# Shaping a nanobody against a sugar transporter subunit

The target is PTS sugar transporter subunit IIA from Lactobacillus crispatus, possibly just one domain of it.

Target sequence: FLRLSTLFDGKLIYLLKDKLTKEKVLDLMIDDLEKYHYVESDFRDNVYKREDLYSTAIGGGIAIPHPIKYAATQSKVSFARLNEPIKWDDKNMINVIKLRN

Starting nanobody: QVQLQESGGGLVQAGGSLRLSCAASAATSPFFLMGWYRQAPGKERAAAAAATSDGSTNAADSVKGRFTISRDNAKNTVYLQMNSLKPEDTAVYYCAAIENADSYFDYWGQGTQVTVSS

Structure prediction before any mutation:
Amino acid sequence: FLRLSTLFDGKLIYLLKDKLTKEKVLDLMIDDLEKYHYVESDFRDNVYKREDLYSTAIGGGIAIPHPIKYAATQSKVSFARLNEPIKWDDKNMINVIKLRN
Amino acid sequence: QVQLQESGGGLVQAGGSLRLSCAASAATSPFFLMGWYRQAPGKERAAAAAATSDGSTNAADSVKGRFTISRDNAKNTVYLQMNSLKPEDTAVYYCAAIENADSYFDYWGQGTQVTVSS
């Protein structure tokens, strides 16, 4: 289900074996960022508002979700590899997610 | 460096039309994505419509069929044709752009006011 490999680097890494949905994976990854206080309270909403504009799928099974109001500071990326690809938008199935905070 | 400048906002009667424009300065090639968010009074900012440089588009359900997005890639400019305007469309409209498909960084305009009177 969930594997976290490095919390001390500020990077969260997931190897997800169960079939999930886009929203479940995003919420799982965001929940952890909030739990560890890596993001502000408006992060979740800003990630979804960015996705609502246009999907962050970039091809090759990769999506790069990120918030619409990101500060120009050093960013960190959470990484998920999905054993079961999930539908990200009408055209893209995703098995790698790079969520930037 | 890159700056987004919106234009075309204003006051219009319900049922009327407006065309918003957003031009990106200092860009050397077409942006991957250009689009619009809007923020109505007392509401959170919400996505309205967007277009990629290759012509794919997305629009919020609340504006589908009424708003049409288009681009002039040579000018790095996006247009939002807003028809059949309703008082609910009253908002500040913000242009947003992403330079490359694999970019995590979005550019923002200052916003343009659209007011739809009944």

Each chain is numbered sequentially, without an antibody numbering scheme. All structures and outcomes here are model predictions, not experimental results.

At the start, the binder's Leu33 in CDR1 and Ala50, Thr52, Ser56 and Asn58 in CDR2 gather around target Tyr54. The framework contributes too: Tyr37 lies against target Lys49, Leu53 and Ile68, Glu44 pairs with Lys49, and Trp108 meets Ile68. CDR3 reaches target Arg50, Ile64, His66 and Arg100.

Every step swaps binder residues in the current lead, the best design so far, and is compared with it.

## Step 1

Q: Leu33 rests against target Tyr54, while Ala101 and Ser103 in CDR3 graze target Ile64. If I introduce L33R, A101T and S103V, does binding go down?

A: Yes, predicted binding drops sharply, and no reliable pose emerges. A charge replacing leucine beside the ring may be costly, but three simultaneous swaps obscure the cause.

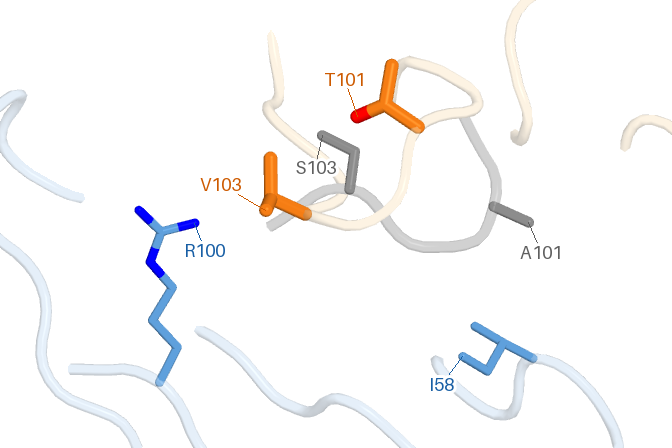
S103V and A101T overlaid on the earlier pose near target Ile58 and Arg100, with old side chains gray, new ones orange and target residues blue. Dashes in these pictures mark polar contacts in a single prediction; the description keeps to bonds found in a majority of the models.

## Step 2

Q: Ser56 and Asn58 touch target Tyr54, Asn58 hydrogen-bonds to the backbone of target Asp52 and Leu53, and Asp106 in CDR3 pairs with target Arg50. Do S56G, N58F and D106N damage the interface?

A: Yes, predicted binding suffers badly, with no dependable placement. Phenylalanine cannot make the side-chain hydrogen bonds, and asparagine cannot keep the salt bridge; either loss could matter.

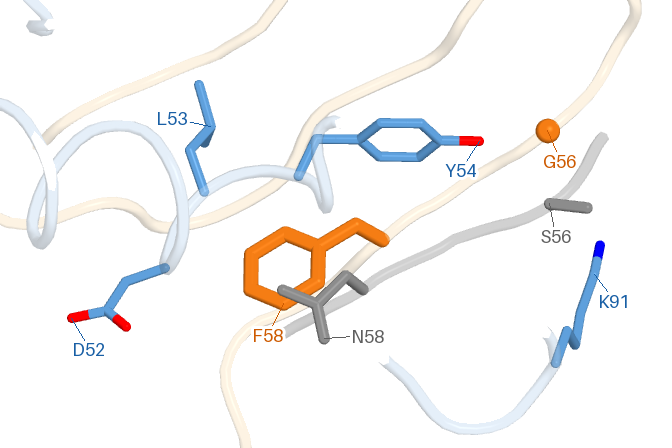
N58F and S56G beside target Asp52, Leu53 and Tyr54.

## Step 3

Q: Does N58V alone, removing the amide that bonds to the target backbone, compromise recognition?

A: Yes, modelled recognition is severely compromised, and the pose becomes uncertain. Valine has no polar group, which suggests that those hydrogen bonds anchor CDR2.

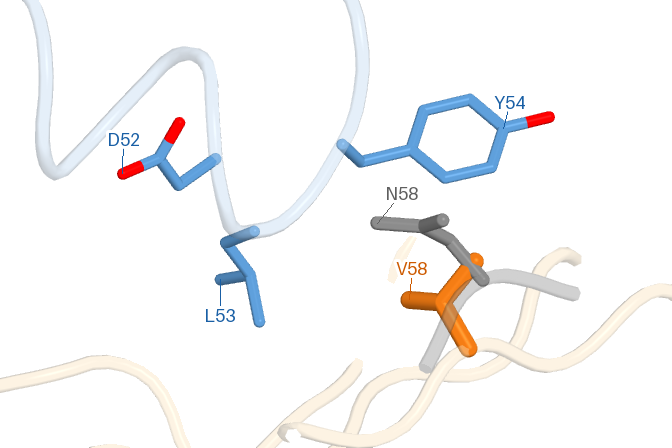
N58V beside target Asp52, Leu53 and Tyr54.

## Step 4

Q: Ala50 sits against target Leu53 and Tyr54, Asn58 bonds to the neighboring backbone, and Ala96 in CDR3 has no lasting contact. Verdict on A50L, N58F and A96L?

A: Strongly detrimental in the prediction, with no credible pose. Losing Asn58 might suffice, though the added leucines could also cause crowding.

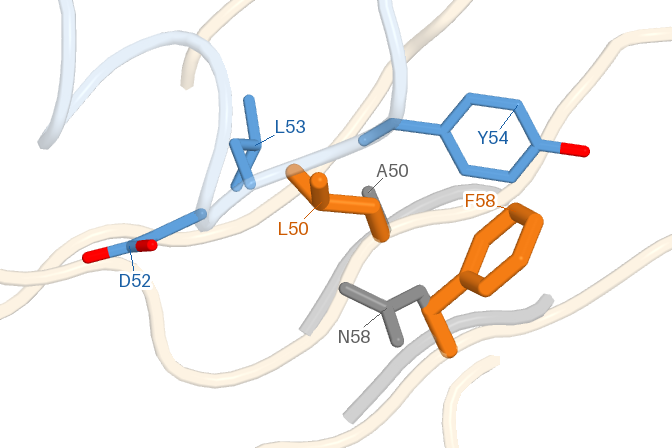
N58F and A50L overlaid on the earlier pose near target Asp52, Leu53 and Tyr54.

## Step 5

Q: Ala101 only brushes target Ile58 and Ile64. Would the A101P variant be a stronger or weaker candidate?

A: Neither; it is predicted to be about equivalent and is not adopted. Proline skims target Arg50, Ile64 and His66. Binder Asp102 gains a salt bridge to Arg100, and Ser103 and Tyr104 add hydrogen bonds, but Tyr104 leaves Ile64. These changes may roughly cancel.

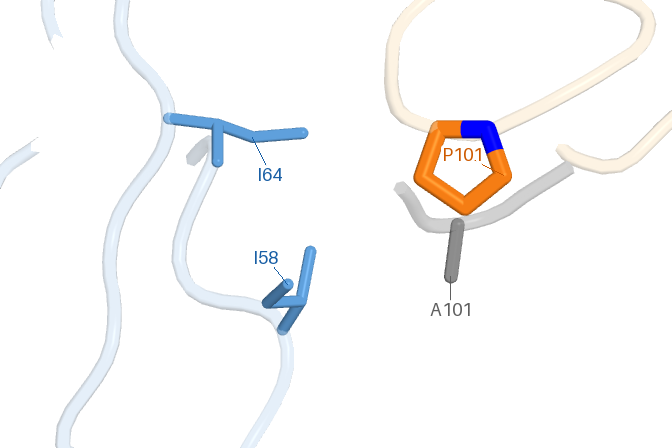
A101P beside target Ile58 and Ile64.

## Step 6

Q: Leu33 leans on target Tyr54. What is the expected outcome of L33I?

A: Binding is likely impaired, and the placement is no longer trustworthy. Isoleucine is equally greasy but branches nearer the backbone, so shape seems to matter here.

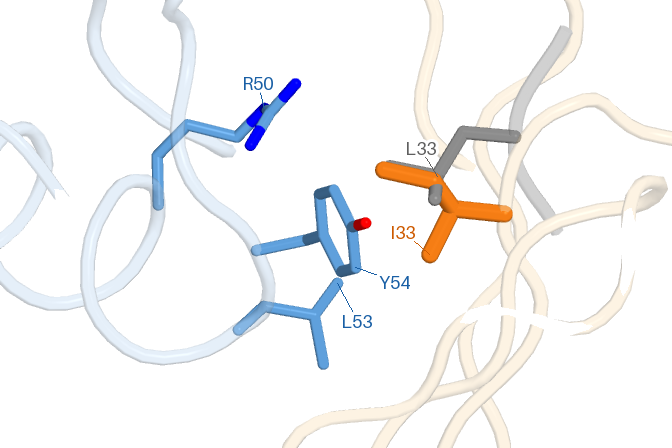
L33I beside target Arg50, Leu53 and Tyr54.

## Step 7

Q: Tyr104 in CDR3 lies against target Ile64, His66 and Arg100. If I introduce Y104L, does binding go down?

A: Yes, it falls steeply in the model, which finds no convincing pose. Leucine probably cannot replace a broad aromatic ring against histidine and arginine.

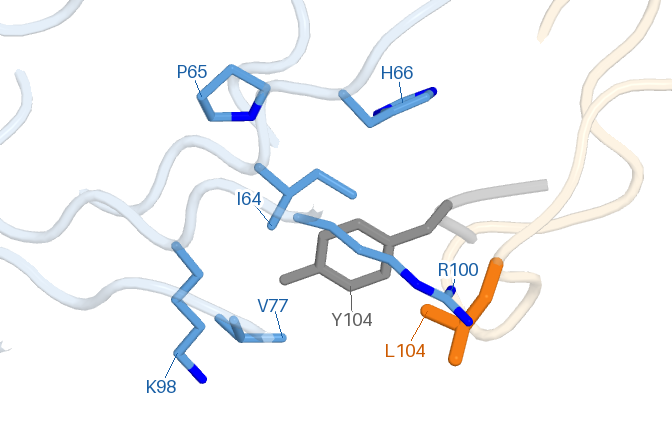
Y104L overlaid on the earlier pose near target Ile64, His66 and Arg100.

## Step 8

Q: Ser56 touches target Tyr54. Can you tell me whether S56G by itself damages the interface?

A: No, predicted binding holds about level, and the current lead stays. Glycine hardly reaches Tyr54, so the serine side chain apparently contributes little.

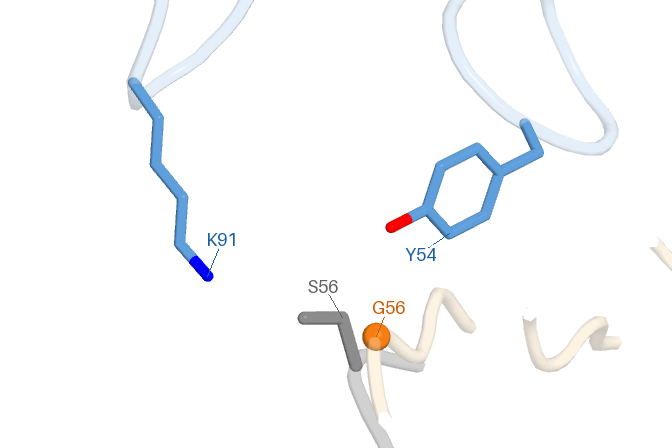
S56G beside target Tyr54 and Lys91.

## Step 9

Q: Leu33 and Ser56 flank target Tyr54, and Ile98 in CDR3 rests on target Arg50. Do L33T, S56E and I98L compromise recognition?

A: Yes, computed recognition deteriorates greatly, leaving no settled pose. Threonine branches early like isoleucine, making position 33 a suspect, though the swaps cannot be separated.

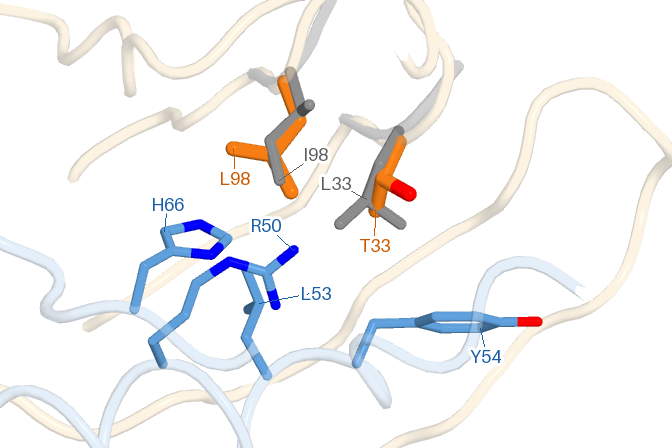
L33T and I98L overlaid on the earlier pose near target Arg50, Leu53 and Tyr54.

## Step 10

Q: Ala50 tucks against target Leu53 and Tyr54. Verdict on A50H?

A: Predicted to be highly detrimental, without a reliable pose. A space that suits a methyl group probably cannot hold a ring.

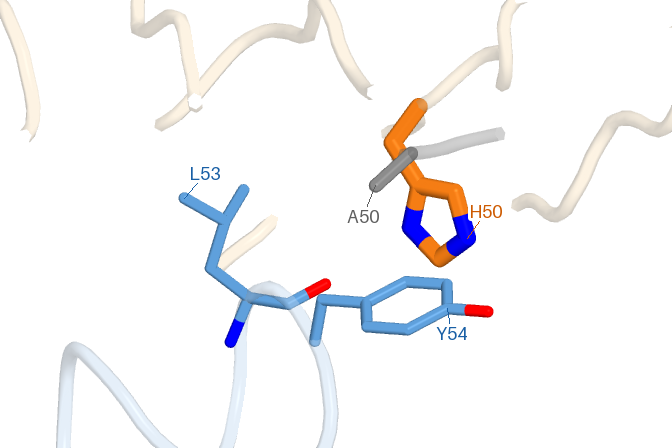
A50H beside target Leu53 and Tyr54.

## Step 11

Q: Thr52 also contacts target Tyr54. Would the T52K variant be a stronger or weaker candidate?

A: Stronger, the model suggests, and it becomes the current lead. Lysine still lies against Tyr54, but the pose shifts. Binder Ser56 now hydrogen-bonds to Tyr54, and the backbones of Asp102 and Ser103 bond to target Arg100 and His66 respectively, while Tyr104 leaves Ile64 and His66. The slim, flexible lysine may permit a better overall seating.

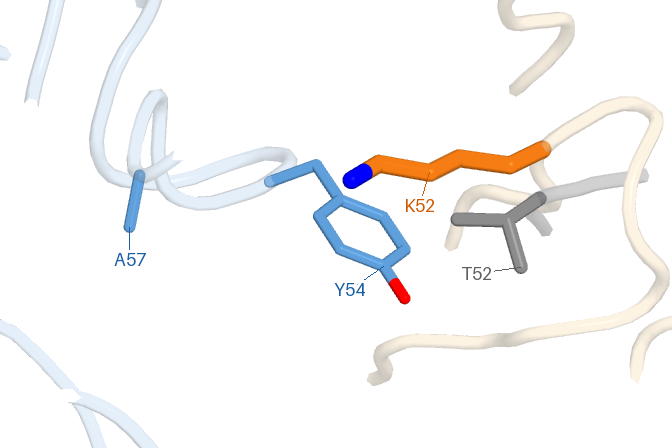
T52K beside target Tyr54 and Ala57.

## Step 12

Q: Leu33 still meets target Tyr54. What outcome is expected from L33H?

A: Binding is likely much impaired, and the model cannot settle on a pose. A flat, polar ring seems a poor substitute for leucine's nonpolar branch.

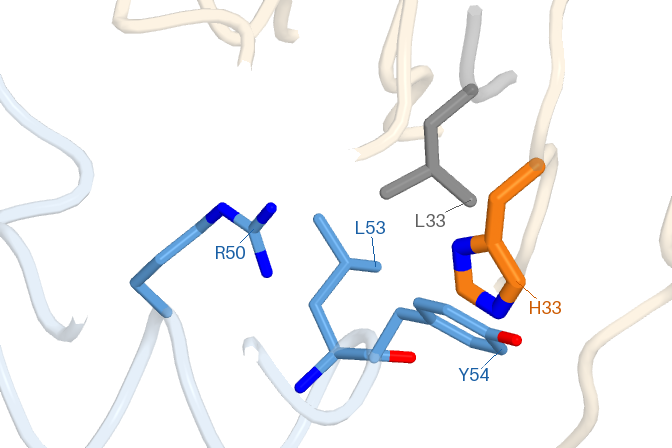
L33H beside target Arg50, Leu53 and Tyr54.

## Step 13

Q: Ala50 touches target Leu53, Asp102 forms a salt bridge with target Arg100, and Tyr104 now spans target Pro67 through Tyr70 plus Arg100. If I introduce A50F, D102N and Y104Q, does binding go down?

A: Yes, predicted binding plunges, with no clear placement. Crowding at 50, lost charge at 102 and the missing ring at 104 are all plausible causes.

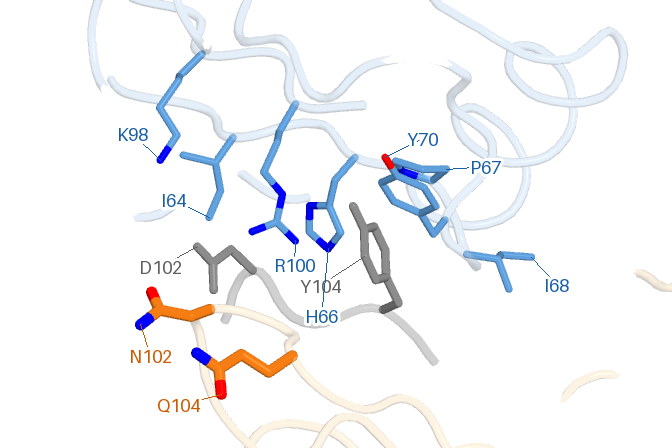
Y104Q and D102N overlaid on the earlier pose near target Pro67, Ile68, Tyr70 and Arg100.

## Step 14

Q: Lys52 lies against target Tyr54. Does K52F damage the interface?

A: Yes, binding is expected to suffer heavily, and no firm pose appears. Threonine and lysine both fit here, so the wide, rigid ring may be the obstacle.

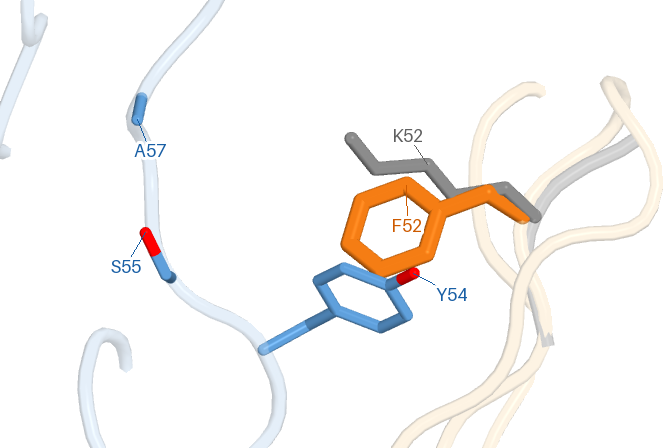
K52F overlaid on the earlier pose near target Tyr54, Ser55 and Ala57.

## Step 15

Q: Phe105 in CDR3 nestles against target Arg50, Leu53 and Ile68, and shares a backbone-to-backbone hydrogen bond with Ile68. Does F105T compromise recognition?

A: Yes, modelled recognition is far poorer. Threonine hydrogen-bonds to the Ile68 backbone but loses the ring's packing. Binder Glu44 gains contact with target Lys49, while Tyr104 lets go of Ile68, Lys69 and Tyr70. In this setting, the smaller residue may unsettle its neighbor.

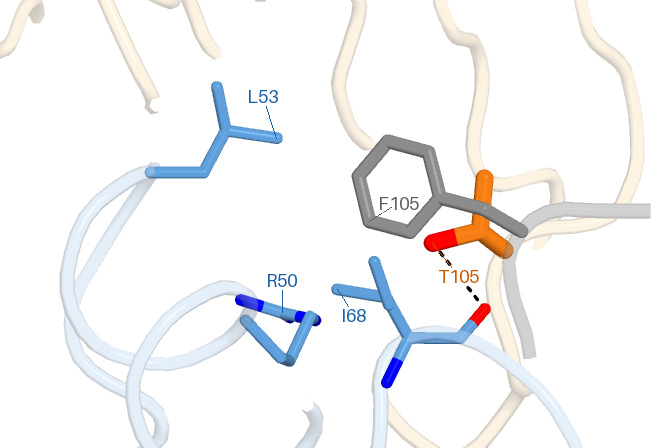
F105T beside target Arg50, Leu53 and Ile68.

## Step 16

Q: Phe32 in CDR1 has no persistent target contact, Ser56 hydrogen-bonds to target Tyr54, and Ile98 rests on target Arg50. Verdict on F32Y, S56G and I98A?

A: Beneficial in the prediction, so all three join T52K in the current lead. Neither Tyr32 nor Ala98 holds a steady target contact, and Gly56 only grazes Tyr54, but binder Thr57 gains a backbone hydrogen bond to that tyrosine. Glycine's flexibility may help, yet S56G alone was neutral earlier, so no single swap earns the credit.

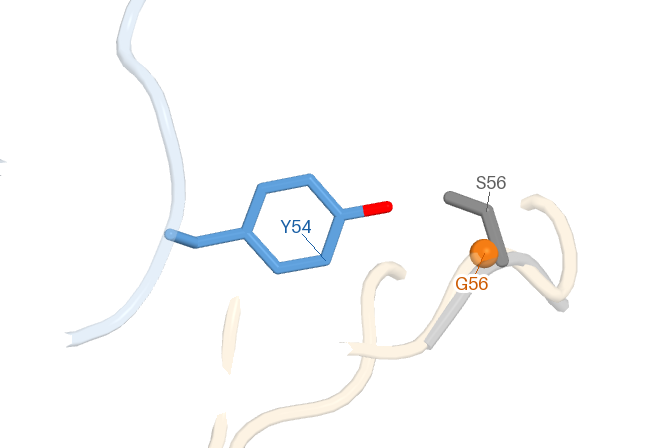
S56G beside target Tyr54.

## Step 17

Q: Asp102 pairs with target Arg100, Tyr104 covers target Pro67 through Tyr70, and Phe105 meets target Arg50, Leu53 and Ile68. Would D102N, Y104M and F105E make a stronger or weaker candidate?

A: Much weaker, the model suggests, and it offers no dependable pose. Removing two rings and a salt bridge while placing a charge near hydrophobic residues probably costs too much.

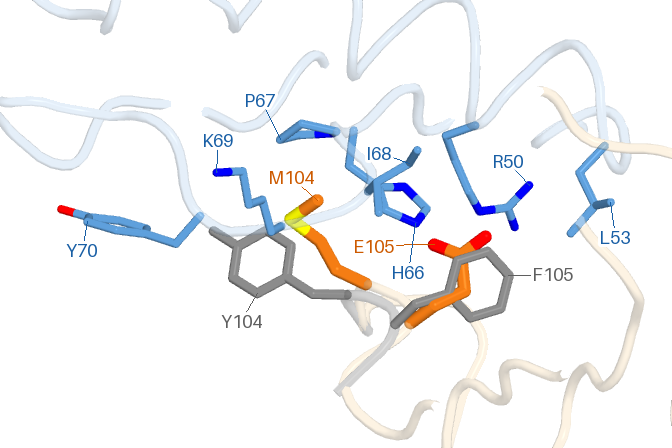
Y104M and F105E overlaid on the earlier pose near target Arg50, Leu53, Ile68 and Tyr70.

## Step 18

Q: Leu33 remains against target Tyr54. What is the expected outcome of L33N?

A: Binding is likely far weaker, with the pose unresolved. Asparagine resembles leucine in outline but is polar, suggesting that this site needs hydrophobicity as well as shape.

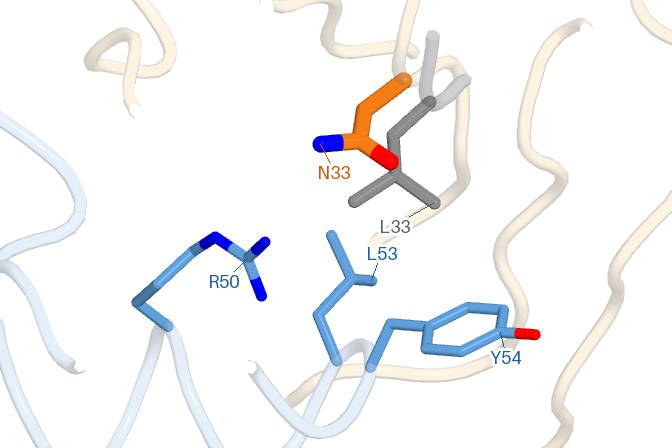
L33N beside target Arg50, Leu53 and Tyr54.

## Step 19

Q: Phe105 still contacts target Arg50, Leu53 and Ile68. If I introduce F105T into the current lead, does binding go down?

A: No, predicted binding goes up, and the swap is kept. Threonine preserves the backbone-to-backbone bond with Ile68, binder Ala50 regains contact with target Tyr54, and Tyr104 keeps its packing. The leads here and in step 15 differ only by F32Y, S56G and I98A, so the outcome appears to depend on that background. The contacts do not fully explain why.

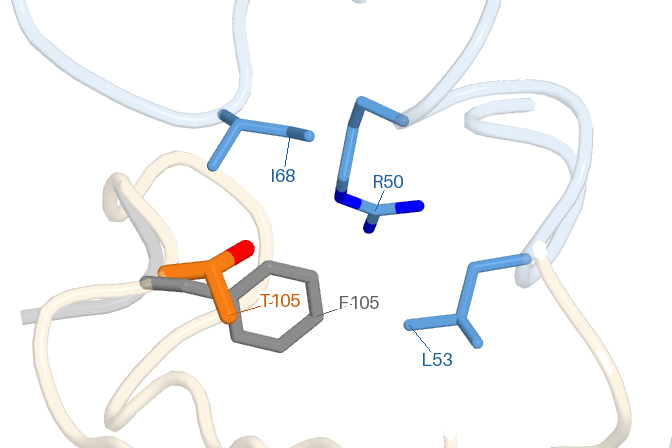
F105T beside target Arg50, Leu53 and Ile68.

## The resulting design

The best design overall carries F32Y, T52K, S56G, I98A and F105T. It is predicted to bind far better than the start, with a confidently modelled interface.

Final sequence: QVQLQESGGGLVQAGGSLRLSCAASAATSPFYLMGWYRQAPGKERAAAAAAKSDGGTNAADSVKGRFTISRDNAKNTVYLQMNSLKPEDTAVYYCAAAENADSYTDYWGQGTQVTVSS

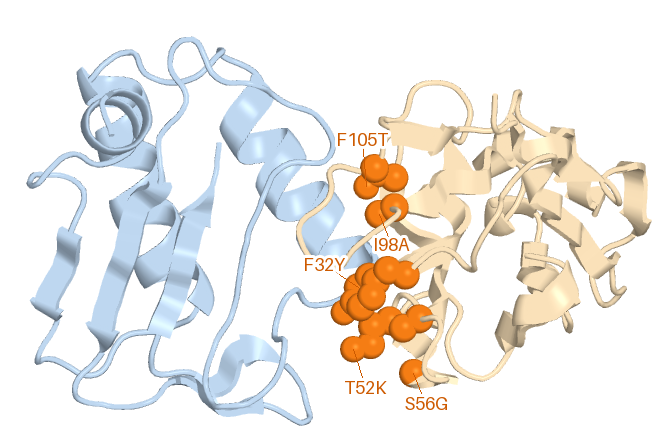
The whole final complex, with the target pale blue, the binder pale orange and side chains that differ from the start as orange spheres.

## What this target wants

Around target Leu53 and Tyr54, the predictions favor leucine at binder position 33, a small alanine at 50, flexible lysine at 52, and asparagine at 58 to hydrogen-bond with the target backbone. Framework Tyr37, Glu44 and Ala47 hold the adjoining helix, including a salt bridge from Glu44 to target Lys49.

Along the target loop from His66 to Tyr70, they favor tyrosine at binder position 104, supported by backbone hydrogen bonds from 103 and 105, and another from 102 to target Arg100. Threonine at 105 is favored only alongside Tyr32, Gly56 and Ala98.

They argue against bulk at 50, phenylalanine at 52, polar or early-branching residues at 33, nonpolar replacements at 58 and losing the ring at 104. They also favor retesting a rejected swap once the surrounding design has changed.